Minibinder against a viral ParE-like toxin domain-containing protein

The target is a ParE-like toxin domain-containing protein from a virus.

Target sequence: MKKQVQLINGNFMRLHYKPQKKIIEKATKVANDFVSGTVRPRKLSNGLFQVLDISRTERIVIDKEKQIHLMSHEKYNDFVNQR

Starting binder sequence: SLEDLIGTLTLIVNIDDKDKIKAVKAALEKAAKEHDFTVTITYDKDDGVYEFSITKKGMKSLTLLSIIFKALGKNLLNLPNITIIVEEDDDDDQ

Computed backbone of the complex, before any changes:
């Protein structure tokens, strides 16, 4: 099963877990701001990922293919360290 | 296969305007009759949002999204705080 949030300009954000509605709403706004160029993500030291923080535990990750992912803290650590 | 495909849209609408919610509901219910899909509407008191769940078996989620965008039309312009979650369950491995 694939679960995605519709973003602006034909973009999608892939959900890697089932977040609370408040988190989805906030992440969608941040992701749309990223797509529109009004927010800039921080770049990880490994050079492979860009990150937007949503909360203490939830992250938006942009990979090298420019795919947008919403992750919990545990999934985020696994995803960025296995690369 | 397409016959095992289930397209699901979830619209999370964060708005207090009852007239706008009524307009969205009417538009979605009309489209449901025209295209034979299911619409369920829930109000989440804890989050203060309306949730519209739209499901159609045998339809790709992006096709369903296109139908729903057309059905909502101008109502989308009046919903600045809408979140649209697109799901597609095409795994028929039983």
């Amino acid at each position: 099963m694939k679960k995605q949030v519709q973003l602006i300009n034909g973009n999608f954000m892939r959900l890697h877990y089932k977040p609370q509605k408040k988190i989805i709403e906030k992440a969608t706004k941040v992701a749309n701001d990223f797509v529109s160029g009004t927010v800039r993500p921080r770049k990880l030291s490994n050079g492979l990922f860009q990150v937007l923080d949503i909360s203490r535990t939830e992250r938006i990750v942009i990979d090298k293919e420019k795919q947008i992912h919403l992750m919990s803290h545990e999934k985020y650590n696994d995803f960025v360290n296995q690369r | 296969s397409l016959e095992d495909l289930i397209g699901t849209l979830t619209l999370i609408v964060n708005i207090d305007d009852k007239d706008k919610i009524k307009a969205v509901k009417a538009a979605l219910e009309k489209a449901a009759k025209e295209h034979d899909f299911t619409v369920t509407i829930t109000y989440d008191k804890d989050d203060g949002v309306y949730e519209f769940s739209i499901t159609k078996k045998g339809m790709k989620s992006l096709t369903l999204l296109s139908i729903i965008f057309k059905a909502l039309g101008k109502n989308l312009l009046n919903l600045p705080n809408i979140t649209i979650i697109v799901e597609e369950d095409d795994d028929d491995d039983q």

The structures and binding outcomes on this page are computed, the outcomes being estimated from predicted interfaces; none of them has been measured.

Step 1. The baseline is the starting design, and the mutation is aspartate 47 to asparagine, in a binder loop. Predicted affinity rises, so Asn47 joins the baseline. Asp47 only grazes the target's Lys21 and Lys22, whereas Asn47 sits firmly against Lys21. Giving up a negative charge beside two lysines would not normally be expected to help. The likelier reason is the closer contact, which a neutral, polar asparagine can make with a lysine side chain.

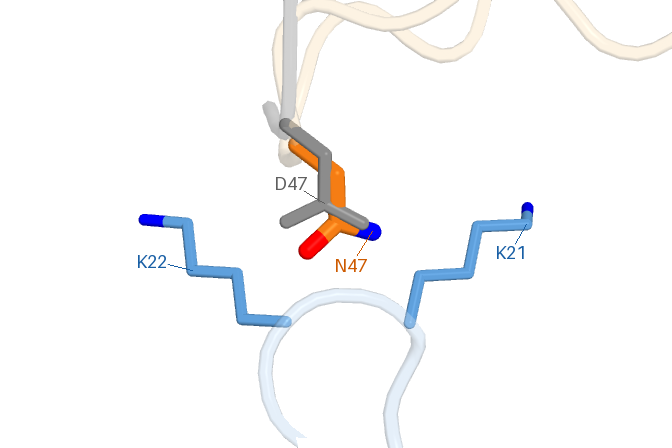
Close-up of aspartate 47 to asparagine, with the old side chain in gray, the new one in orange and the target's Lys21 and Lys22 in blue. In every panel, a dashed line is a polar contact in that particular model; the text follows the consensus of the predictions, so the two can differ.

Step 2. Glycine 48 to glutamate, at the start of the binder's third strand, is the next mutation. Predicted affinity is essentially unchanged, and the baseline keeps Gly48. Neither residue makes a steady contact with the target. The glutamate brings a negative charge and a much longer side chain, but in the model it finds no partner, which probably explains why so little changes.

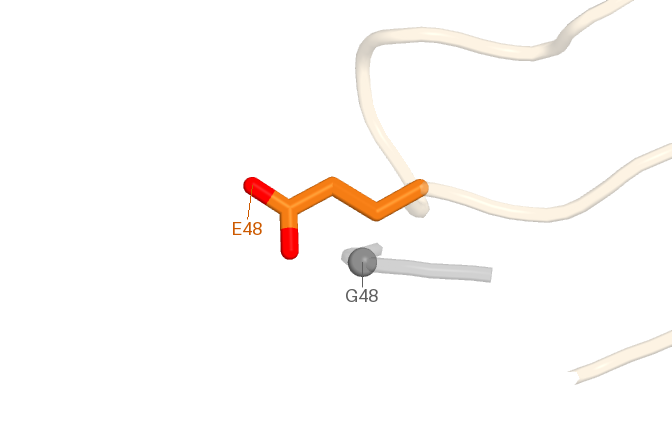
Close-up of glycine 48 to glutamate, with no target residue close enough to be drawn.

Step 3. Two mutations come together: isoleucine 12 to methionine on strand 1, and glutamate 51 to valine on strand 3. The double variant is expected to be a much weaker binder, and the baseline stands. In the baseline both residues work on the target's Lys21: Ile12 lies against its side chain and Glu51 forms a salt bridge with it. The model no longer places the variant reliably on the target, so its new contacts cannot be read. Valine has no charge to offer Lys21, which may account for part of the loss, but the two mutations are not separated.

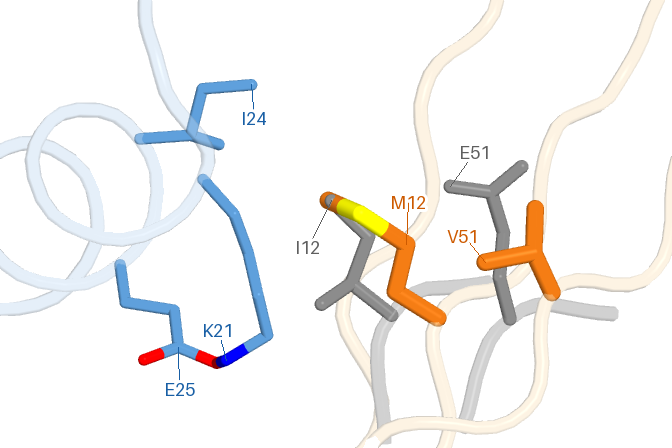
Close-up of isoleucine 12 to methionine and glutamate 51 to valine, with the target's Lys21, Ile24 and Glu25.

Step 4. Glycine 73 to alanine changes a position on the binder's second helix. The result is a predicted gain, and Ala73 is carried forward. Neither the glycine nor the alanine has a steady contact with the target, so the interface itself does not explain the improvement. Alanine generally suits a helix better than glycine does, so a steadier binder fold is a reasonable guess.

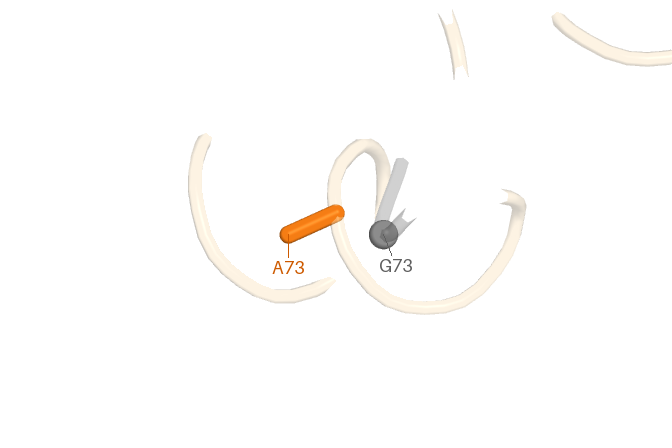
Close-up of glycine 73 to alanine, with no target residue close enough to be drawn.

Step 5. This step pairs leucine 11 to isoleucine, on strand 1, with glutamate 88 to leucine, on strand 4. Predicted affinity falls steeply, and both mutations are dropped. Leu11 has no steady contact with the target. Glu88 bonds to the target's Lys2 through its backbone, while its side chain carries a negative charge into a region that holds this lysine. Confidence in the docked position is lost, so the fate of that bond is unknown. Loss of the negative charge may contribute, though the pair leaves the cause open.

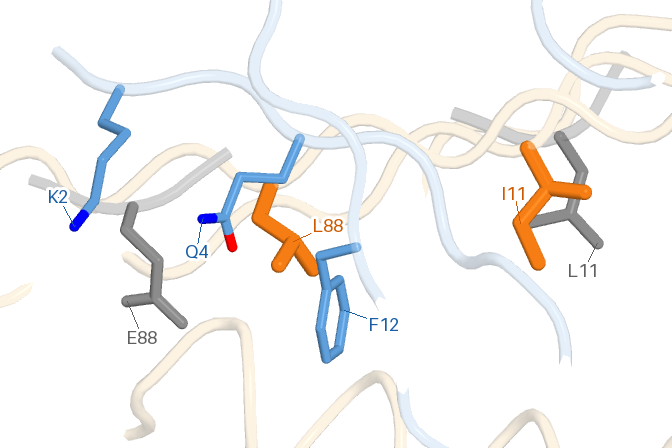
Close-up of glutamate 88 to leucine and leucine 11 to isoleucine, the variant laid onto the earlier design's pose, with the target's Lys2, Gln4 and Phe12.

Step 6. Asparagine 14 to lysine, in a loop, is combined with isoleucine 85 to glutamate, on strand 4. The pair brings a large predicted loss, and the baseline is unchanged. Asn14 hydrogen-bonds to the target's Glu25 and rests against it; Ile85 lies against the target's Lys3. With the variant, the model gives no dependable placement. Lysine's charge should in principle suit Glu25, so simple charge matching does not predict this result. Swapping a nonpolar isoleucine for a charged glutamate is the more plausible problem, but neither mutation is tested alone.

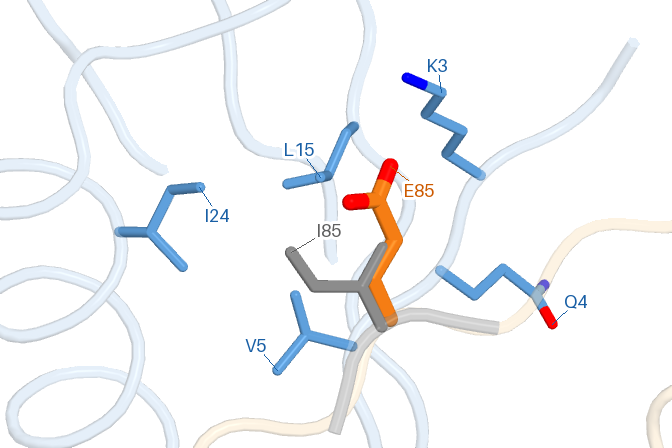
Close-up of isoleucine 85 to glutamate, the variant laid onto the earlier design's pose, with the target's Lys3, Gln4, Val5, Leu15 and Ile24.

Step 7. Valine 49 to asparagine is a single mutation on strand 3. The variant is expected to be a far weaker binder, so Val49 stays. The valine's own contact is modest, a light touch on the target's Lys21 and Glu25, and yet the asparagine variant has no trustworthy docked position. The likely reason is polarity: the site seems to prefer a nonpolar side chain, even one that contributes little direct contact.

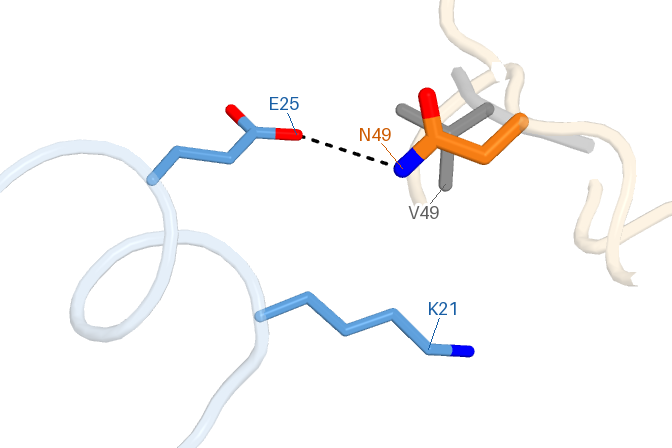
Close-up of valine 49 to asparagine, with the target's Lys21 and Glu25.

Step 8. Aspartate 44 to asparagine, on strand 2, is also tested alone. Predicted affinity drops sharply, and Asp44 is retained. In the baseline this residue forms a salt bridge with the target's Lys21. Asparagine is nearly the same size but has no charge, so it cannot form that bridge. The variant's placement on the target becomes uncertain, and the missing charge is the most direct explanation.

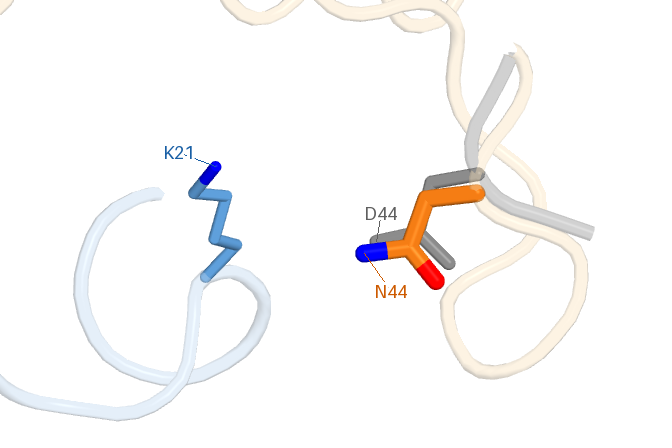
Close-up of aspartate 44 to asparagine, with the target's Lys21.

Step 9. Threonine 8 to isoleucine, on strand 1, is joined by threonine 83 to valine, on strand 4. Predicted affinity is higher, and both mutations enter the baseline. Residue 8 has no steady target contact before or after. Thr83 only skims the target's Val5, Ile24, Glu25 and Thr28, while Val83 settles against all four, and the binder's Ile85 now also rests on Ile24. A nonpolar valine plausibly suits Val5 and Ile24 better than a threonine, although the share owed to Ile8 is unknown.

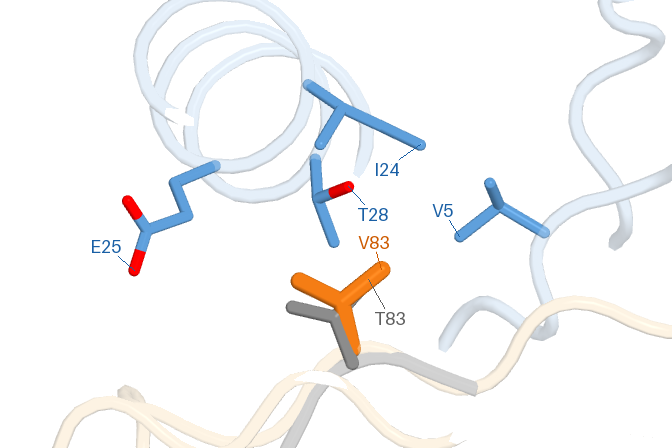
Close-up of threonine 83 to valine, with the target's Val5, Ile24, Glu25 and Thr28.

Step 10. Here asparagine 47 to arginine, in the loop changed in step 1, comes with glutamate 87 to alanine, on strand 4. A severe predicted loss follows, and neither mutation is kept. Asn47 lies against the target's Lys21, and Glu87 lies against its Lys3. The variant has no reliable pose to compare. Both changes make the binder more positive near target lysines, so charge repulsion is a fair inference, without showing which change matters more.

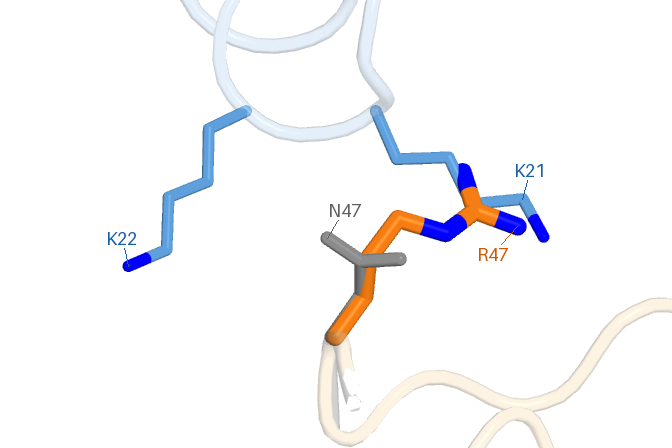
Close-up of asparagine 47 to arginine, the variant laid onto the earlier design's pose, with the target's Lys21 and Lys22.

Step 11. Valine 83 to leucine revisits the strand 4 position changed in step 9, this time alone. Predicted affinity is lower, and Val83 remains. Leu83 still rests on the target's Ile24, Glu25 and Thr28 but gives up Val5. Nearby, the binder's Asn14 no longer rests against Glu25, and Ile85 loses its contact with Ile24. Both side chains are nonpolar, so size is the probable issue: the bulkier leucine appears to fit less well here.

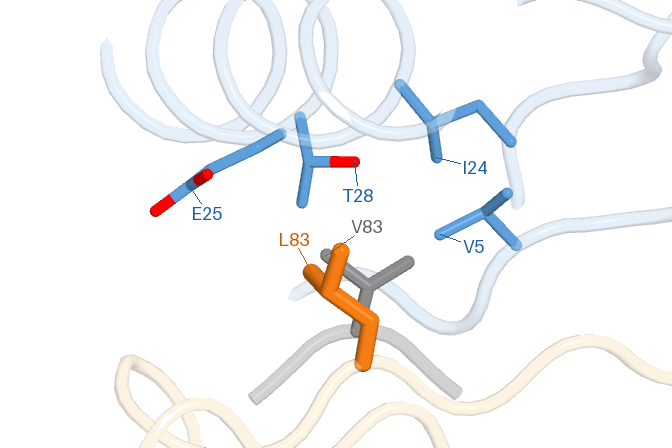
Close-up of valine 83 to leucine, with the target's Val5, Ile24, Glu25 and Thr28.

Step 12. Aspartate 46 to lysine, in a loop, and phenylalanine 69 to leucine, on helix 2, are introduced together. The pair is expected to be a stronger binder, and both mutations join the baseline. Residue 46 has no steady target contact in either form. Phe69 has none either, while Leu69 gains only a faint touch on the target's Gln6. That is too little to explain the improvement, and the credit cannot be divided between the two.

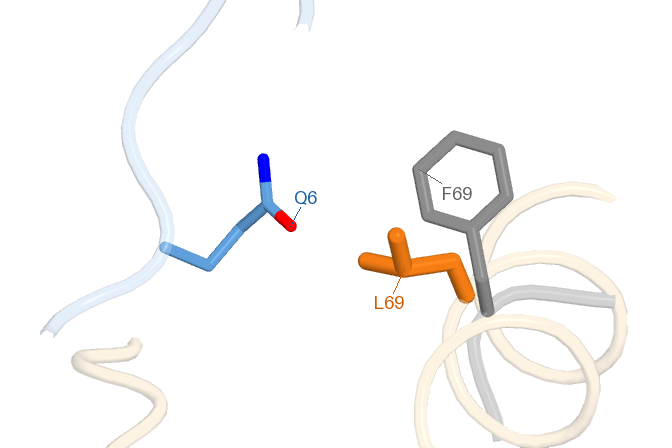
Close-up of phenylalanine 69 to leucine, with the target's Gln6.

Step 13. Leucine 5 to alanine, in a loop, accompanies a return of glutamate 88 to leucine. This combination gives a predicted loss, and the baseline is kept. Residue 5 has no steady target contact. Leu88 keeps the backbone hydrogen bond to the target's Lys2 and adds contact with Gln4, and the binder's Asp93 gains a salt bridge with Lys2. Against that, Asp44 no longer rests on Lys21. The added contacts evidently do not compensate, perhaps because the negative charge of Glu88 is gone, but Ala5 may share the blame.

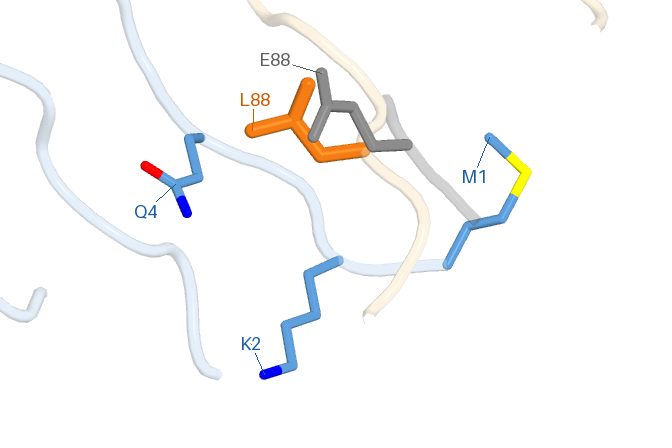
Close-up of glutamate 88 to leucine, with the target's Met1, Lys2 and Gln4.

Step 14. Serine 53 to lysine, on strand 3, is tried with the same glutamate 88 to leucine. Predicted affinity falls by a wide margin, and the baseline holds. Lys53 has no steady target contact, as with Ser53. Leu88 again keeps the backbone bond to Lys2 and reaches Gln4. Val49 and Glu51 gain contact with the target's Lys21, and Ile84 with Gln6, but Asn14 loses its hydrogen bond to Glu25 and Asp44 its contact with Lys21. On balance the contacts do not explain so large a drop.

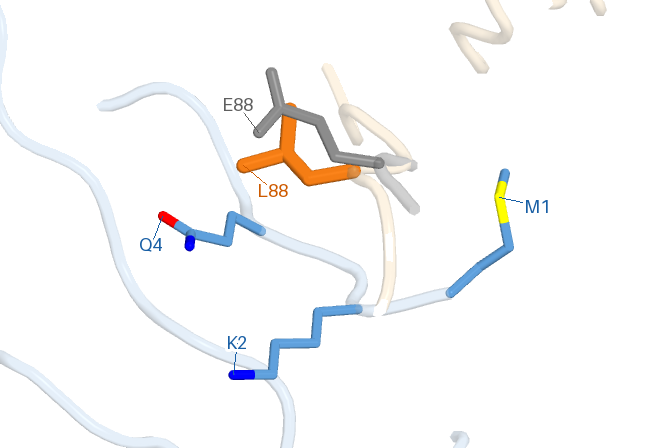
Close-up of glutamate 88 to leucine in the variant that also carries lysine 53, with the target's Met1, Lys2 and Gln4.

Step 15. Valine 49 to glutamine, on strand 3, is paired with leucine 65 to isoleucine, on helix 2. The variant is predicted to bind much more weakly, and both mutations are set aside. Gln49 actually makes fuller contact with the target's Lys21 than Val49 does. Leu65, however, lies against the target's Phe12, and Ile65 merely touches Gln6 instead. Losing a nonpolar contact with an aromatic ring may hurt, as may a polar residue at 49; the pair does not tell them apart.

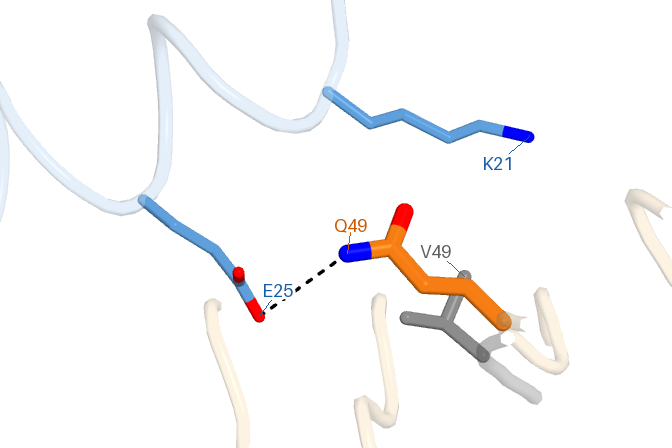
Close-up of valine 49 to glutamine, with the target's Lys21 and Glu25.

Step 16. Aspartate 44 to histidine, on strand 2, comes with aspartate 90 to asparagine, in a loop. A very large predicted loss results, and both aspartates stay. Asp44 holds the target's Lys21 by contact and salt bridge, while Asp90 only grazes Lys2. The variant cannot be placed with confidence. Histidine lacks the negative charge that Lys21 pairs with, in keeping with step 8, though Asn90 could add to the effect.

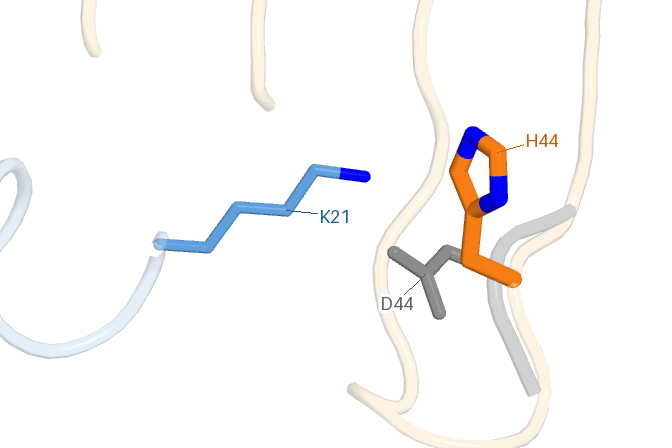
Close-up of aspartate 44 to histidine, the variant laid onto the earlier design's pose, with the target's Lys21.

Step 17. Valine 49 to arginine, on strand 3, and glutamate 88 to aspartate, on strand 4, form the next pair. Predicted affinity declines, and the baseline does not move. Arg49 gains a salt bridge with the target's Glu25, and Asp88 keeps the backbone bond to Lys2 while adding a hydrogen bond to Gln4. Asn14, however, loses its own hydrogen bond to Glu25. A polar, charged side chain at 49 is the likelier fault, since Asp88 preserves the negative charge, but this remains unproven.

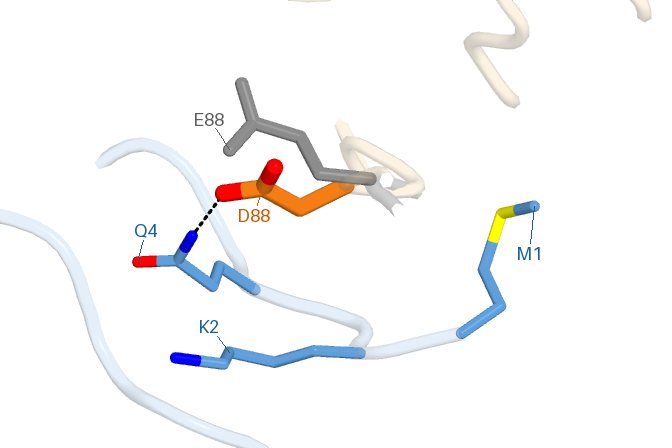
Close-up of glutamate 88 to aspartate, with the target's Met1, Lys2 and Gln4.

Step 18. Aspartate 4 to asparagine, in a loop, is combined with threonine 42 to serine, on strand 2. Predicted affinity stays about level, and neither mutation is adopted. None of the four side chains involved has a steady target contact. Elsewhere, Val49 gains contact with the target's Lys21 and Leu69 with Gln6, but these additions bring no clear benefit. Both changes are chemically mild and lie away from the target, which fits the flat result.

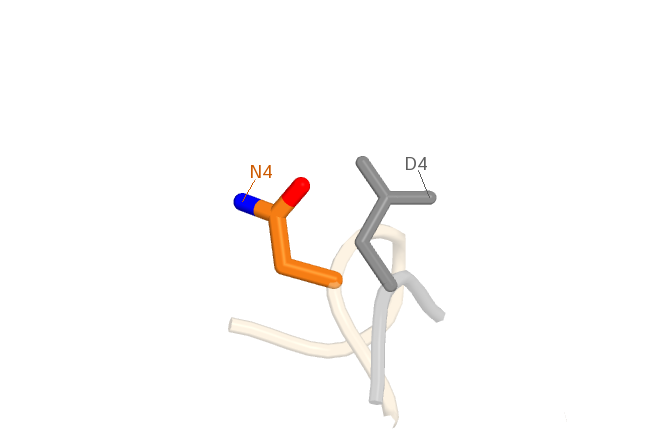
Close-up of aspartate 4 to asparagine, with no target residue close enough to be drawn.

The overall best is the baseline reached in step 12, carrying Ile8, Lys46, Asn47, Leu69, Ala73 and Val83. It is predicted to bind far more strongly than the starting design.

Final binder sequence: SLEDLIGILTLIVNIDDKDKIKAVKAALEKAAKEHDFTVTITYDKKNGVYEFSITKKGMKSLTLLSIILKALAKNLLNLPNIVIIVEEDDDDDQ

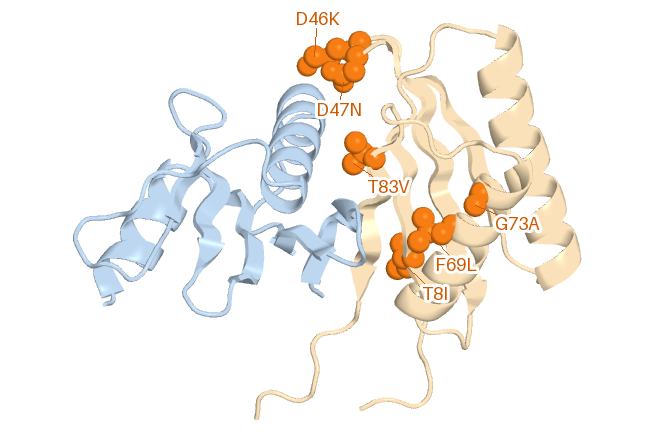
The whole final complex, with the target in pale blue, the binder in pale orange and the side chains that differ from the start shown as orange spheres.

What this target wants from a binder

The predictions favor negative charge around the target's Lys21. Asp44 is the clearest case: asparagine alone costs a great deal, and histidine fares no better in a pair. Glu51 also bridges Lys21, but its loss is tested only together with a change at Ile12. At 47, neutral asparagine is favored over aspartate; arginine fails in a pair, so positive charge there looks risky.

Nonpolar side chains are favored at several positions. Val49 is best left alone: asparagine fails by itself, and glutamine and arginine fail in pairs, even where they gain contacts. At 83, valine is favored over the larger leucine against Val5 and Ile24, and it replaces threonine in a successful pair. Ile85, beside Lys3 and Ile24, probably should not become charged. Leu62 and Leu65 cover the target's Phe12; position 62 is untested, and 65 is changed only alongside 49.

Strand 4 also holds the target's edge through backbone hydrogen bonds from Ile84, Val86 and Glu88 to Gln6, Gln4 and Lys2. Every variant that alters Glu88 is predicted to be weaker, but always with a second mutation, so keeping glutamate is a cautious choice rather than a settled rule. The same caution applies to Asn14, which meets Glu25, and to Glu87, which meets Lys3.

Finally, contact counts for less than it seems. Ala73 helps without touching the target, while several variants gain contacts and still fall. The predictions favor protecting the charge pairing at Lys21 and the nonpolar fit near Val5 and Ile24 before seeking extra contacts elsewhere.